# Variants of a minibinder against SirA

The target is the sporulation inhibitor of replication protein SirA, from Virgibacillus.

Target sequence: MDAYSIYWIKEEVAAHYFHKSNLLYHFFKDYRNDLSNDILKKQFNYITRSFPESRLISHIKNYYNNAFMLQFNGSQLIIHQKKTYISLHMDEKQLKFRCNSLQDAEEILFPMLRSFHSNLFITGRNVNNFGWISPIITSNHGNQSEQVLYSFL

Starting binder sequence: MSREDLEEFLGFAYFLERFGYEALEEEVEKGEEAAENLEAEEVEEIVKEEVEKAPTVKDLERAILRKFGKNILKNFDNLIKAAEKLLA

Predicted starting complex, target first:
């Protein structure tokens, strides 16, 4: 199973670095690779917001209907639909999830997270997969909206 | 200001080191043009003065951005030292 981290990026940082996602990815890679580095810790804490766990849990419970089974165990959540499941762990400064494919995450998890907030940034652990949970949508002003580039991390 | 607020201010200084001031450019453009490469003691006095005035860490950040303006990165090493001294 693939493992991912989700960070909630402060508005001013997200607004200026939305199209520079590779710079954010390299920062989070540096941060994860040197957890004893106090400078990286301070930078991490400054650019990220804290997840309000109780508010997030309430959002999750209100979002999913009876087609899903939710299993809460403290800060851990398992979301089931049919034979597919996603495990989610909620920390103060990140969400961690595991999935068999990003398609499963896109079907089960990402729509709920998008309705929570748009400035969520996703990074893979041992792969160079990263991106914003909301894809960049480019539209012509005419009636010819082509398929926009869509990041599935 | 509490120790926790001063820790956040140090984080602000390190944010400027890695990310620059582009995310905060609007506030920088309102700022003074402080002299380039002020002496360490001059920067320390500025920081101490603004810490005494500012009611919140965000007010301190704004005041520092306005005080140094476009030259904030040219005074960066002394800004870090001043912030670290407040926590010592």
């Amino acid at each position: 199973m693939d493992a991912y981290s989700i960070y909630w990026i402060k508005e001013e940082v997200a607004a200026h670095y939305f199209h520079k996602s590779n710079l954010l990815y390299h920062f989070f890679k540096d941060y994860r690779n040197d957890l004893s580095n106090d400078i990286l810790k301070k930078q991490f804490n400054y650019i990220t917001r804290s997840f309000p766990e109780s508010r997030l849990i309430s959002h999750i419970k209100n979002y999913y209907n009876n087609a899903f089974m939710l299993q809460f165990n403290g800060s851990q959540l398992i979301i089931h639909q049919k034979k597919t499941y996603i495990s989610l762990h909620m920390d103060e400064k990140q969400l961690k999830f595991r999935c068999n494919s990003l398609q499963d995450a896109e079907e089960i998890l990402f729509p709920m997270l998008r309705s929570f907030h748009s400035n969520l940034f996703i990074t893979g652990r041992n792969v160079n997969n990263f991106g914003w949970i909301s894809p960049i949508i480019t539209s012509n002003h005419g009636n010819q909206s082509e398929q926009v580039l869509y990041s599935f991390l | 200001m509490s120790r926790e607020d001063l820790e956040e201010f140090l984080g602000f200084a390190y944010f400027l080191e890695r990310f620059g001031y582009e995310a905060l450019e609007e506030e920088v453009e309102k700022g003074e043009e402080a002299a380039e490469n002020l002496e360490a003691e001059e920067v320390e006095e500025i920081v101490k003065e603004e810490v005494e005035k500012a009611p919140t860490v965000k007010d301190l950040e704004r005041a520092i951005l306005r005080k140094f303006g476009k030259n904030i990165l040219k005074n960066f090493d002394n800004l870090i030292k001043a912030a670290e001294k407040l926590l010592a």

Every structure and outcome here reflects how a predictive model sees the interface, and none comes from an experiment.

## E22H

The starting binder is our first template, the design an edit is made on and compared with. Its loop residue Glu22 only grazes the target's His16 and Tyr17. What does E22H do?

Result: The edit is predicted to weaken binding, so the template stays. The binder can no longer be placed reliably, which leaves no contacts to explain the loss.

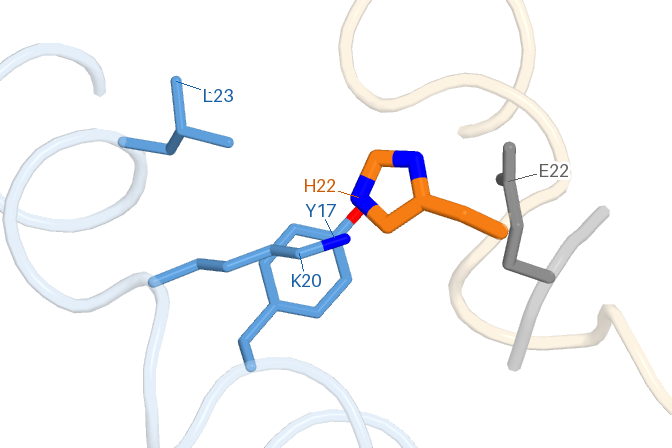
E22H, with the old side chain in gray, the new one in orange and the target's Tyr17, Lys20 and Leu23 in blue. Only one of the repeated predictions is pictured each time, with dashes for its possible hydrogen bonds; the description keeps to bonds found in a majority of the models.

## E84R

Glu84, in binder helix 5, makes no lasting contact with SirA. Does reversing its charge with E84R matter?

Result: Predicted binding is about the same, and Glu84 stays. Arginine finds no steady partner either, so the charge probably lies too far from the target to count.

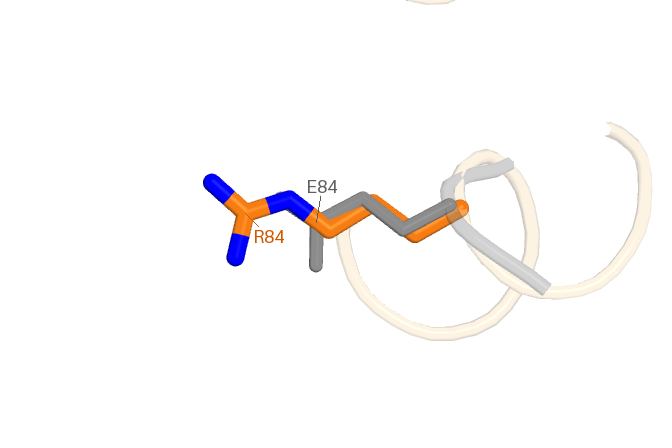
E84R, with no target residue near enough to draw.

## L24F

The binder's Leu24 sits in a loop and also lacks a steady target contact. What happens when L24F puts an aromatic ring there?

Result: This variant is far superior by the score and becomes the template. Phe24 itself only brushes the target's Glu12 and Tyr46, but other contacts shift. Binder Glu8 gains a salt bridge to SirA's Lys10 and rests against its Tyr46, while binder Lys58 pairs with target Glu12. Binder Phe19 loses touch with target Ile47. The larger side chain may settle the binder into a position where those opposite charges can meet.

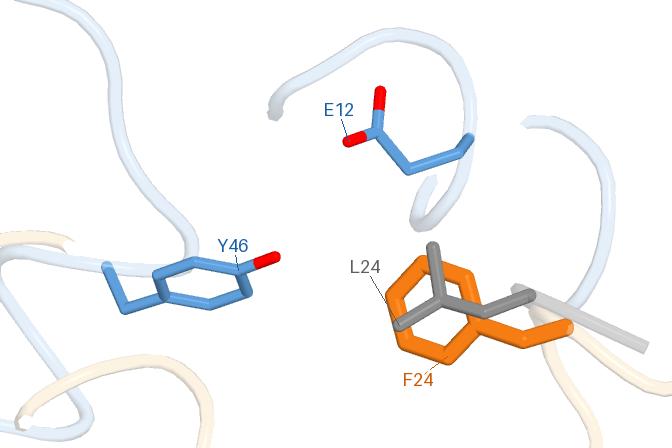
L24F beside the target's Glu12 and Tyr46.

## R18I

Arg18, in binder helix 1, lies against the target's Phe27 and Gln43 and forms a salt bridge with its Asp30. How does the branched hydrocarbon of R18I fare?

Result: Binding is predicted to diminish sharply, and the edit is dropped. No dependable bound arrangement emerges. Isoleucine has neither arginine's reach nor its charge, so loss of the salt bridge is a likely cause.

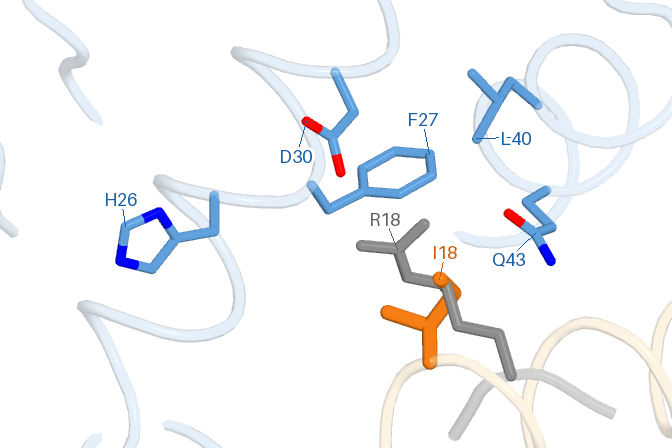
R18I among the target's His26, Phe27, Asp30, Leu40 and Gln43.

## F15V

Phe15, also in binder helix 1, nestles against the target's Val13, Tyr46 and Ile47. What follows when F15V makes it smaller but keeps it hydrophobic?

Result: The variant is inferior by the score, so Phe15 remains. Valine still meets SirA's Tyr46 and Ile47 and picks up Gln43, but no longer reaches Val13. It probably covers this nonpolar patch less fully than a ring does.

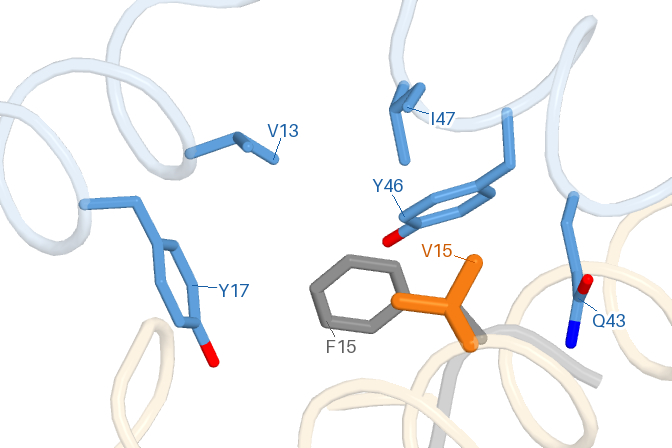
F15V with the target's Val13, Tyr17, Gln43, Tyr46 and Ile47.

## E61K

Glu61, in binder helix 4, leans on the target's Tyr46 and hydrogen-bonds to it. What should we expect from the opposite charge in E61K?

Result: The score hardly moves, and the template keeps Glu61. Lys61 retains the hydrogen bond and forms a salt bridge with target Glu12, while binder Phe19 and Phe24 gain packing against target Ile47 and Glu12, respectively. However, the salt bridges from binder Glu7 to target Lys42 and from binder Lys58 to target Glu12 disappear. The gains and losses plausibly cancel.

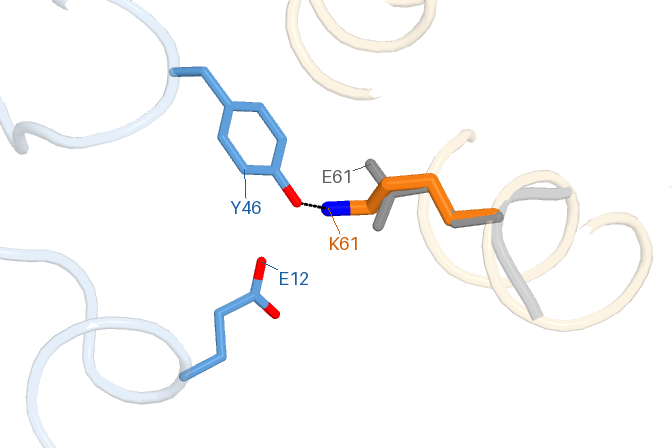
E61K next to the target's Glu12 and Tyr46.

## R18Q

Return to binder Arg18, with its packing on SirA's Phe27 and Gln43 and its charge pairing with Asp30. How does R18Q, polar but neutral, compare?

Result: It is far inferior by the score and is set aside. The binder's placement becomes uncertain. Glutamine can donate hydrogen bonds, but polarity alone seems unable to replace a long, positive side chain.

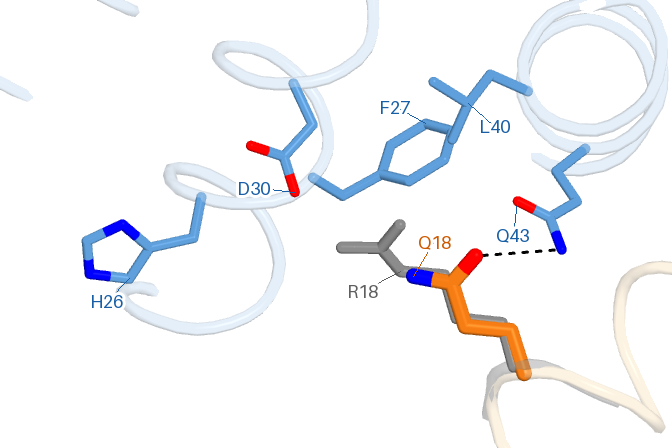
R18Q with the target's His26, Phe27, Asp30, Leu40 and Gln43.

## E22G

In the current template, binder Glu22 makes a backbone hydrogen bond with the target's His16 and a salt bridge with its Lys20. What if E22G removes the side chain?

Result: The edit is predicted to boost binding and joins L24F in the template. Gly22 gives up the salt bridge but keeps the backbone bond, and binder Phe24 now sits against target Glu12. Glycine allows backbone angles that glutamate and histidine disfavor, which may let the loop fit more comfortably.

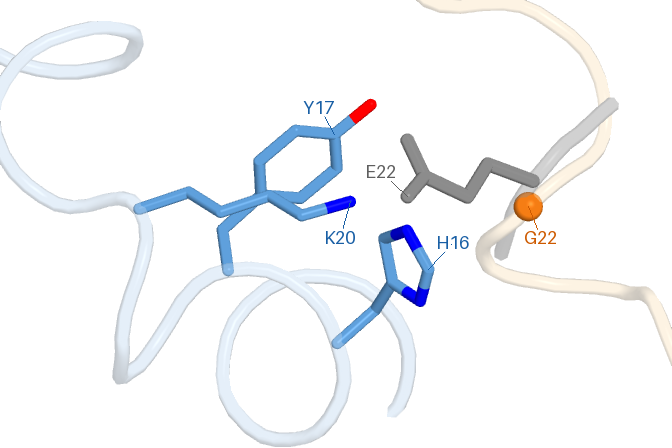
E22G near the target's His16, Tyr17 and Lys20.

## F12W

Phe12, in binder helix 1, rests on the target's Tyr46. What does the larger ring system of F12W bring?

Result: A large weakening of binding is predicted, and Phe12 is retained. Trp12 still touches target Tyr46, but binder Glu8 and Glu61 both lose their hold on that tyrosine, including Glu61's hydrogen bond. Binder Phe19 does regain target Ile47. The extra bulk seems to crowd out the tyrosine's other partners.

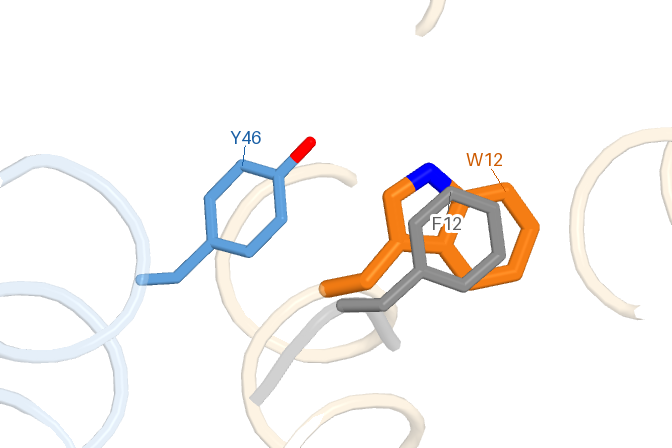
F12W beside the target's Tyr46.

## F15Y

The ring of binder Phe15 spans SirA's Val13, Tyr46 and Ile47. Does adding a hydroxyl with F15Y change the picture?

Result: Variant and template are about level by the score, so the edit is not carried forward. Tyr15 touches the same residues, suggesting that the ring does the work and the hydroxyl is simply tolerated.

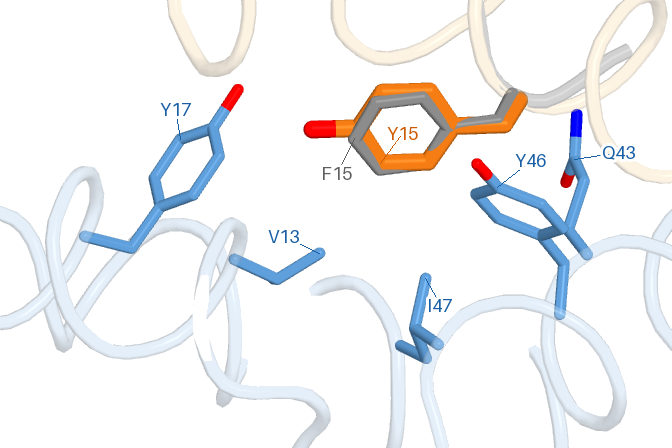
F15Y among the target's Val13, Tyr17, Gln43, Tyr46 and Ile47.

## L10Y

Leu10, in binder helix 1, lies along the target's Lys42. How does an aromatic side chain, through L10Y, do in its place?

Result: Predicted binding diminishes, and Leu10 stays. Tyr10 packs against the same lysine, so the contacts do not explain the difference.

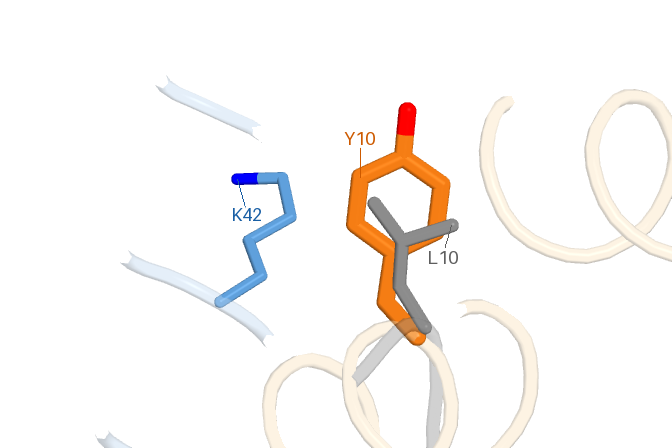
L10Y next to the target's Lys42.

## R18E

Binder Arg18 offers a positive charge to the target's Asp30 while touching its Phe27 and Gln43. What comes of making it negative with R18E?

Result: This edit is predicted to weaken binding greatly and is discarded. The model finds no convincing placement for the binder. Glutamate cannot form the salt bridge and may also repel the aspartate.

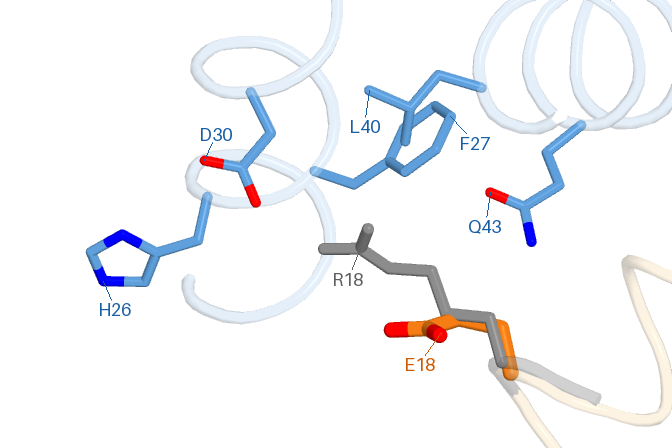
R18E near the target's His26, Phe27, Asp30, Leu40 and Gln43.

## R18L

Leucine is hydrophobic and well suited to helices. What does R18L do where the binder's arginine meets SirA's Phe27, Asp30 and Gln43?

Result: By the score it is far inferior, again without a reliable bound structure, and Arg18 stays. Isoleucine, glutamine, glutamate and leucine are all shorter than arginine, and none is positive. The site probably needs reach, charge or both, though these variants cannot separate the two.

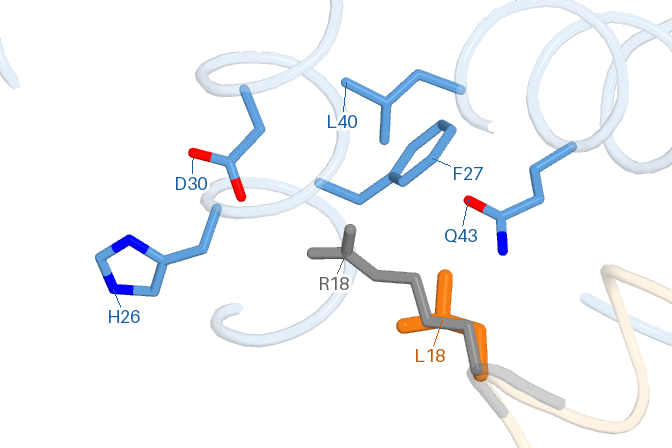
R18L beside the target's His26, Phe27, Asp30, Leu40 and Gln43.

## F76L

Phe76, in binder helix 5, has no persistent contact with the target. What is the effect of trimming it with F76L?

Result: The edit is predicted to strengthen binding, and this variant becomes the template. Leu76 has no steady target contact either, but binder Phe19 recovers its packing against target Ile47. A change in the binder's internal packing might adjust helix 1, although the contacts do not establish that link.

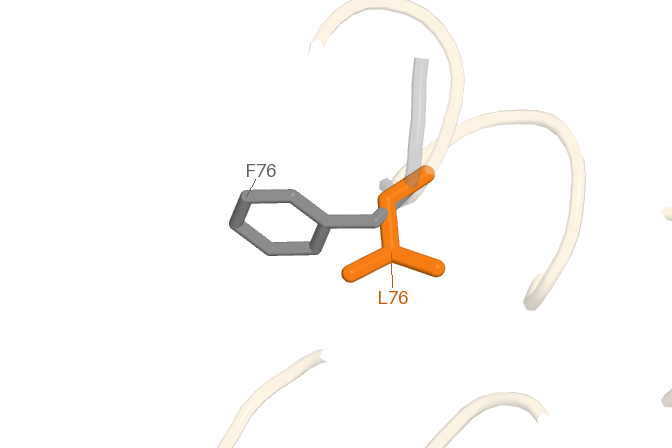
F76L, with no target residue close enough to show.

## F15V with Gly22 and Leu76

The template now carries L24F, E22G and F76L, and its Phe15 still covers the target's Val13, Tyr46 and Ile47. How does F15V behave in this setting?

Result: Once more it is predicted to diminish binding, so Phe15 is kept. Valine again trades target Val13 for Gln43 while holding Tyr46 and Ile47, and this time binder Ala23 also loses target His16. The same outcome on two templates supports a preference for a ring here.

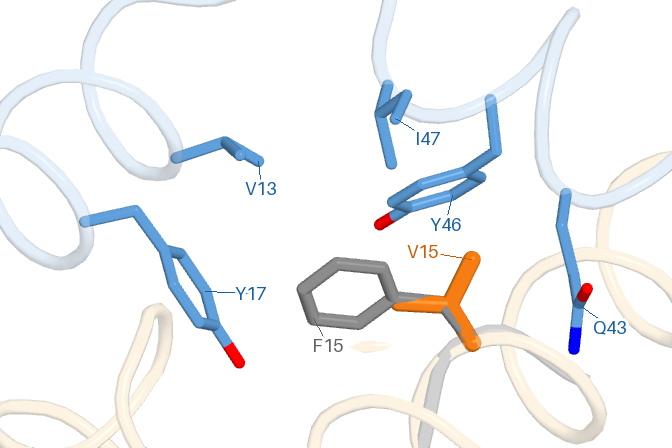
F15V alongside the target's Val13, Tyr17, Gln43, Tyr46 and Ile47.

## N37K

Asn37 lies in a binder loop and has no regular partner on SirA. What does a positive charge from N37K do?

Result: Predicted binding is essentially unchanged, and the template stands. Lys37 also makes no steady target contact, which probably explains the lack of effect.

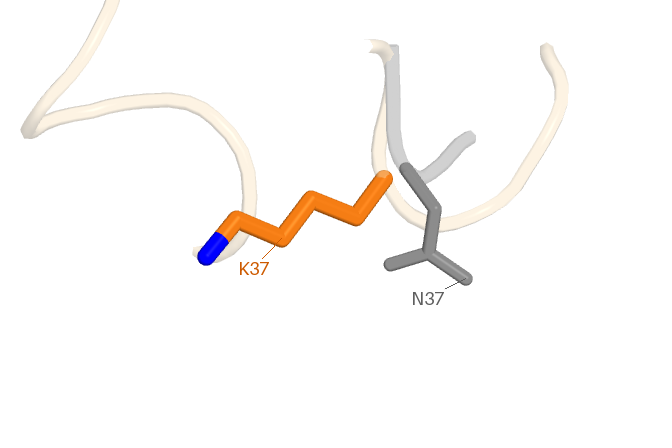
N37K, with no target residue within drawing range.

## The final design

The best design carries E22G, L24F and F76L. It is far superior to the start by the score, and its interface is predicted with confidence.

Final sequence: MSREDLEEFLGFAYFLERFGYGAFEEEVEKGEEAAENLEAEEVEEIVKEEVEKAPTVKDLERAILRKFGKNILKNLDNLIKAAEKLLA

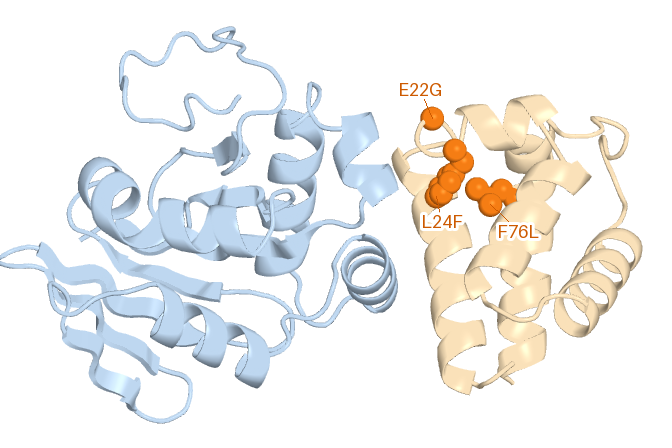
The whole final complex, with the target in pale blue, the binder in pale orange and the side chains that differ from the start as orange spheres.

## What SirA wants from a binder

The predictions favor an interface built on binder helix 1. Position 18 calls for arginine, which pairs with the target's Asp30 and lies against its Phe27 and Gln43. Position 15 wants an aromatic ring, phenylalanine or tyrosine, across the target's Val13, Tyr46 and Ile47. Phenylalanine suits position 12, apparently leaving room for binder Glu8 and Glu61 to share target Tyr46, and leucine suits position 10 beside target Lys42. Binder Tyr14 contacts the target's Ile39, Lys42 and Gln43, and binder Phe19 its Tyr17, Phe27 and Ile47, though no variant tests either position.

Around this core, the modelled salt bridges join binder Glu7, Glu8 and Lys58 to target Lys42, Lys10 and Glu12, respectively. In the binder loop, the predictions prefer glycine at 22, near target His16, and phenylalanine at 24, against target Glu12 and Tyr46. They also prefer leucine to phenylalanine at binder position 76, presumably through an indirect effect.

The edits to avoid, by these predictions, are a shorter neutral or acidic residue at binder position 18, tryptophan at 12, valine at 15, tyrosine at 10 and histidine at 22. Placing a positive charge at 37, 61 or 84 makes little computed difference.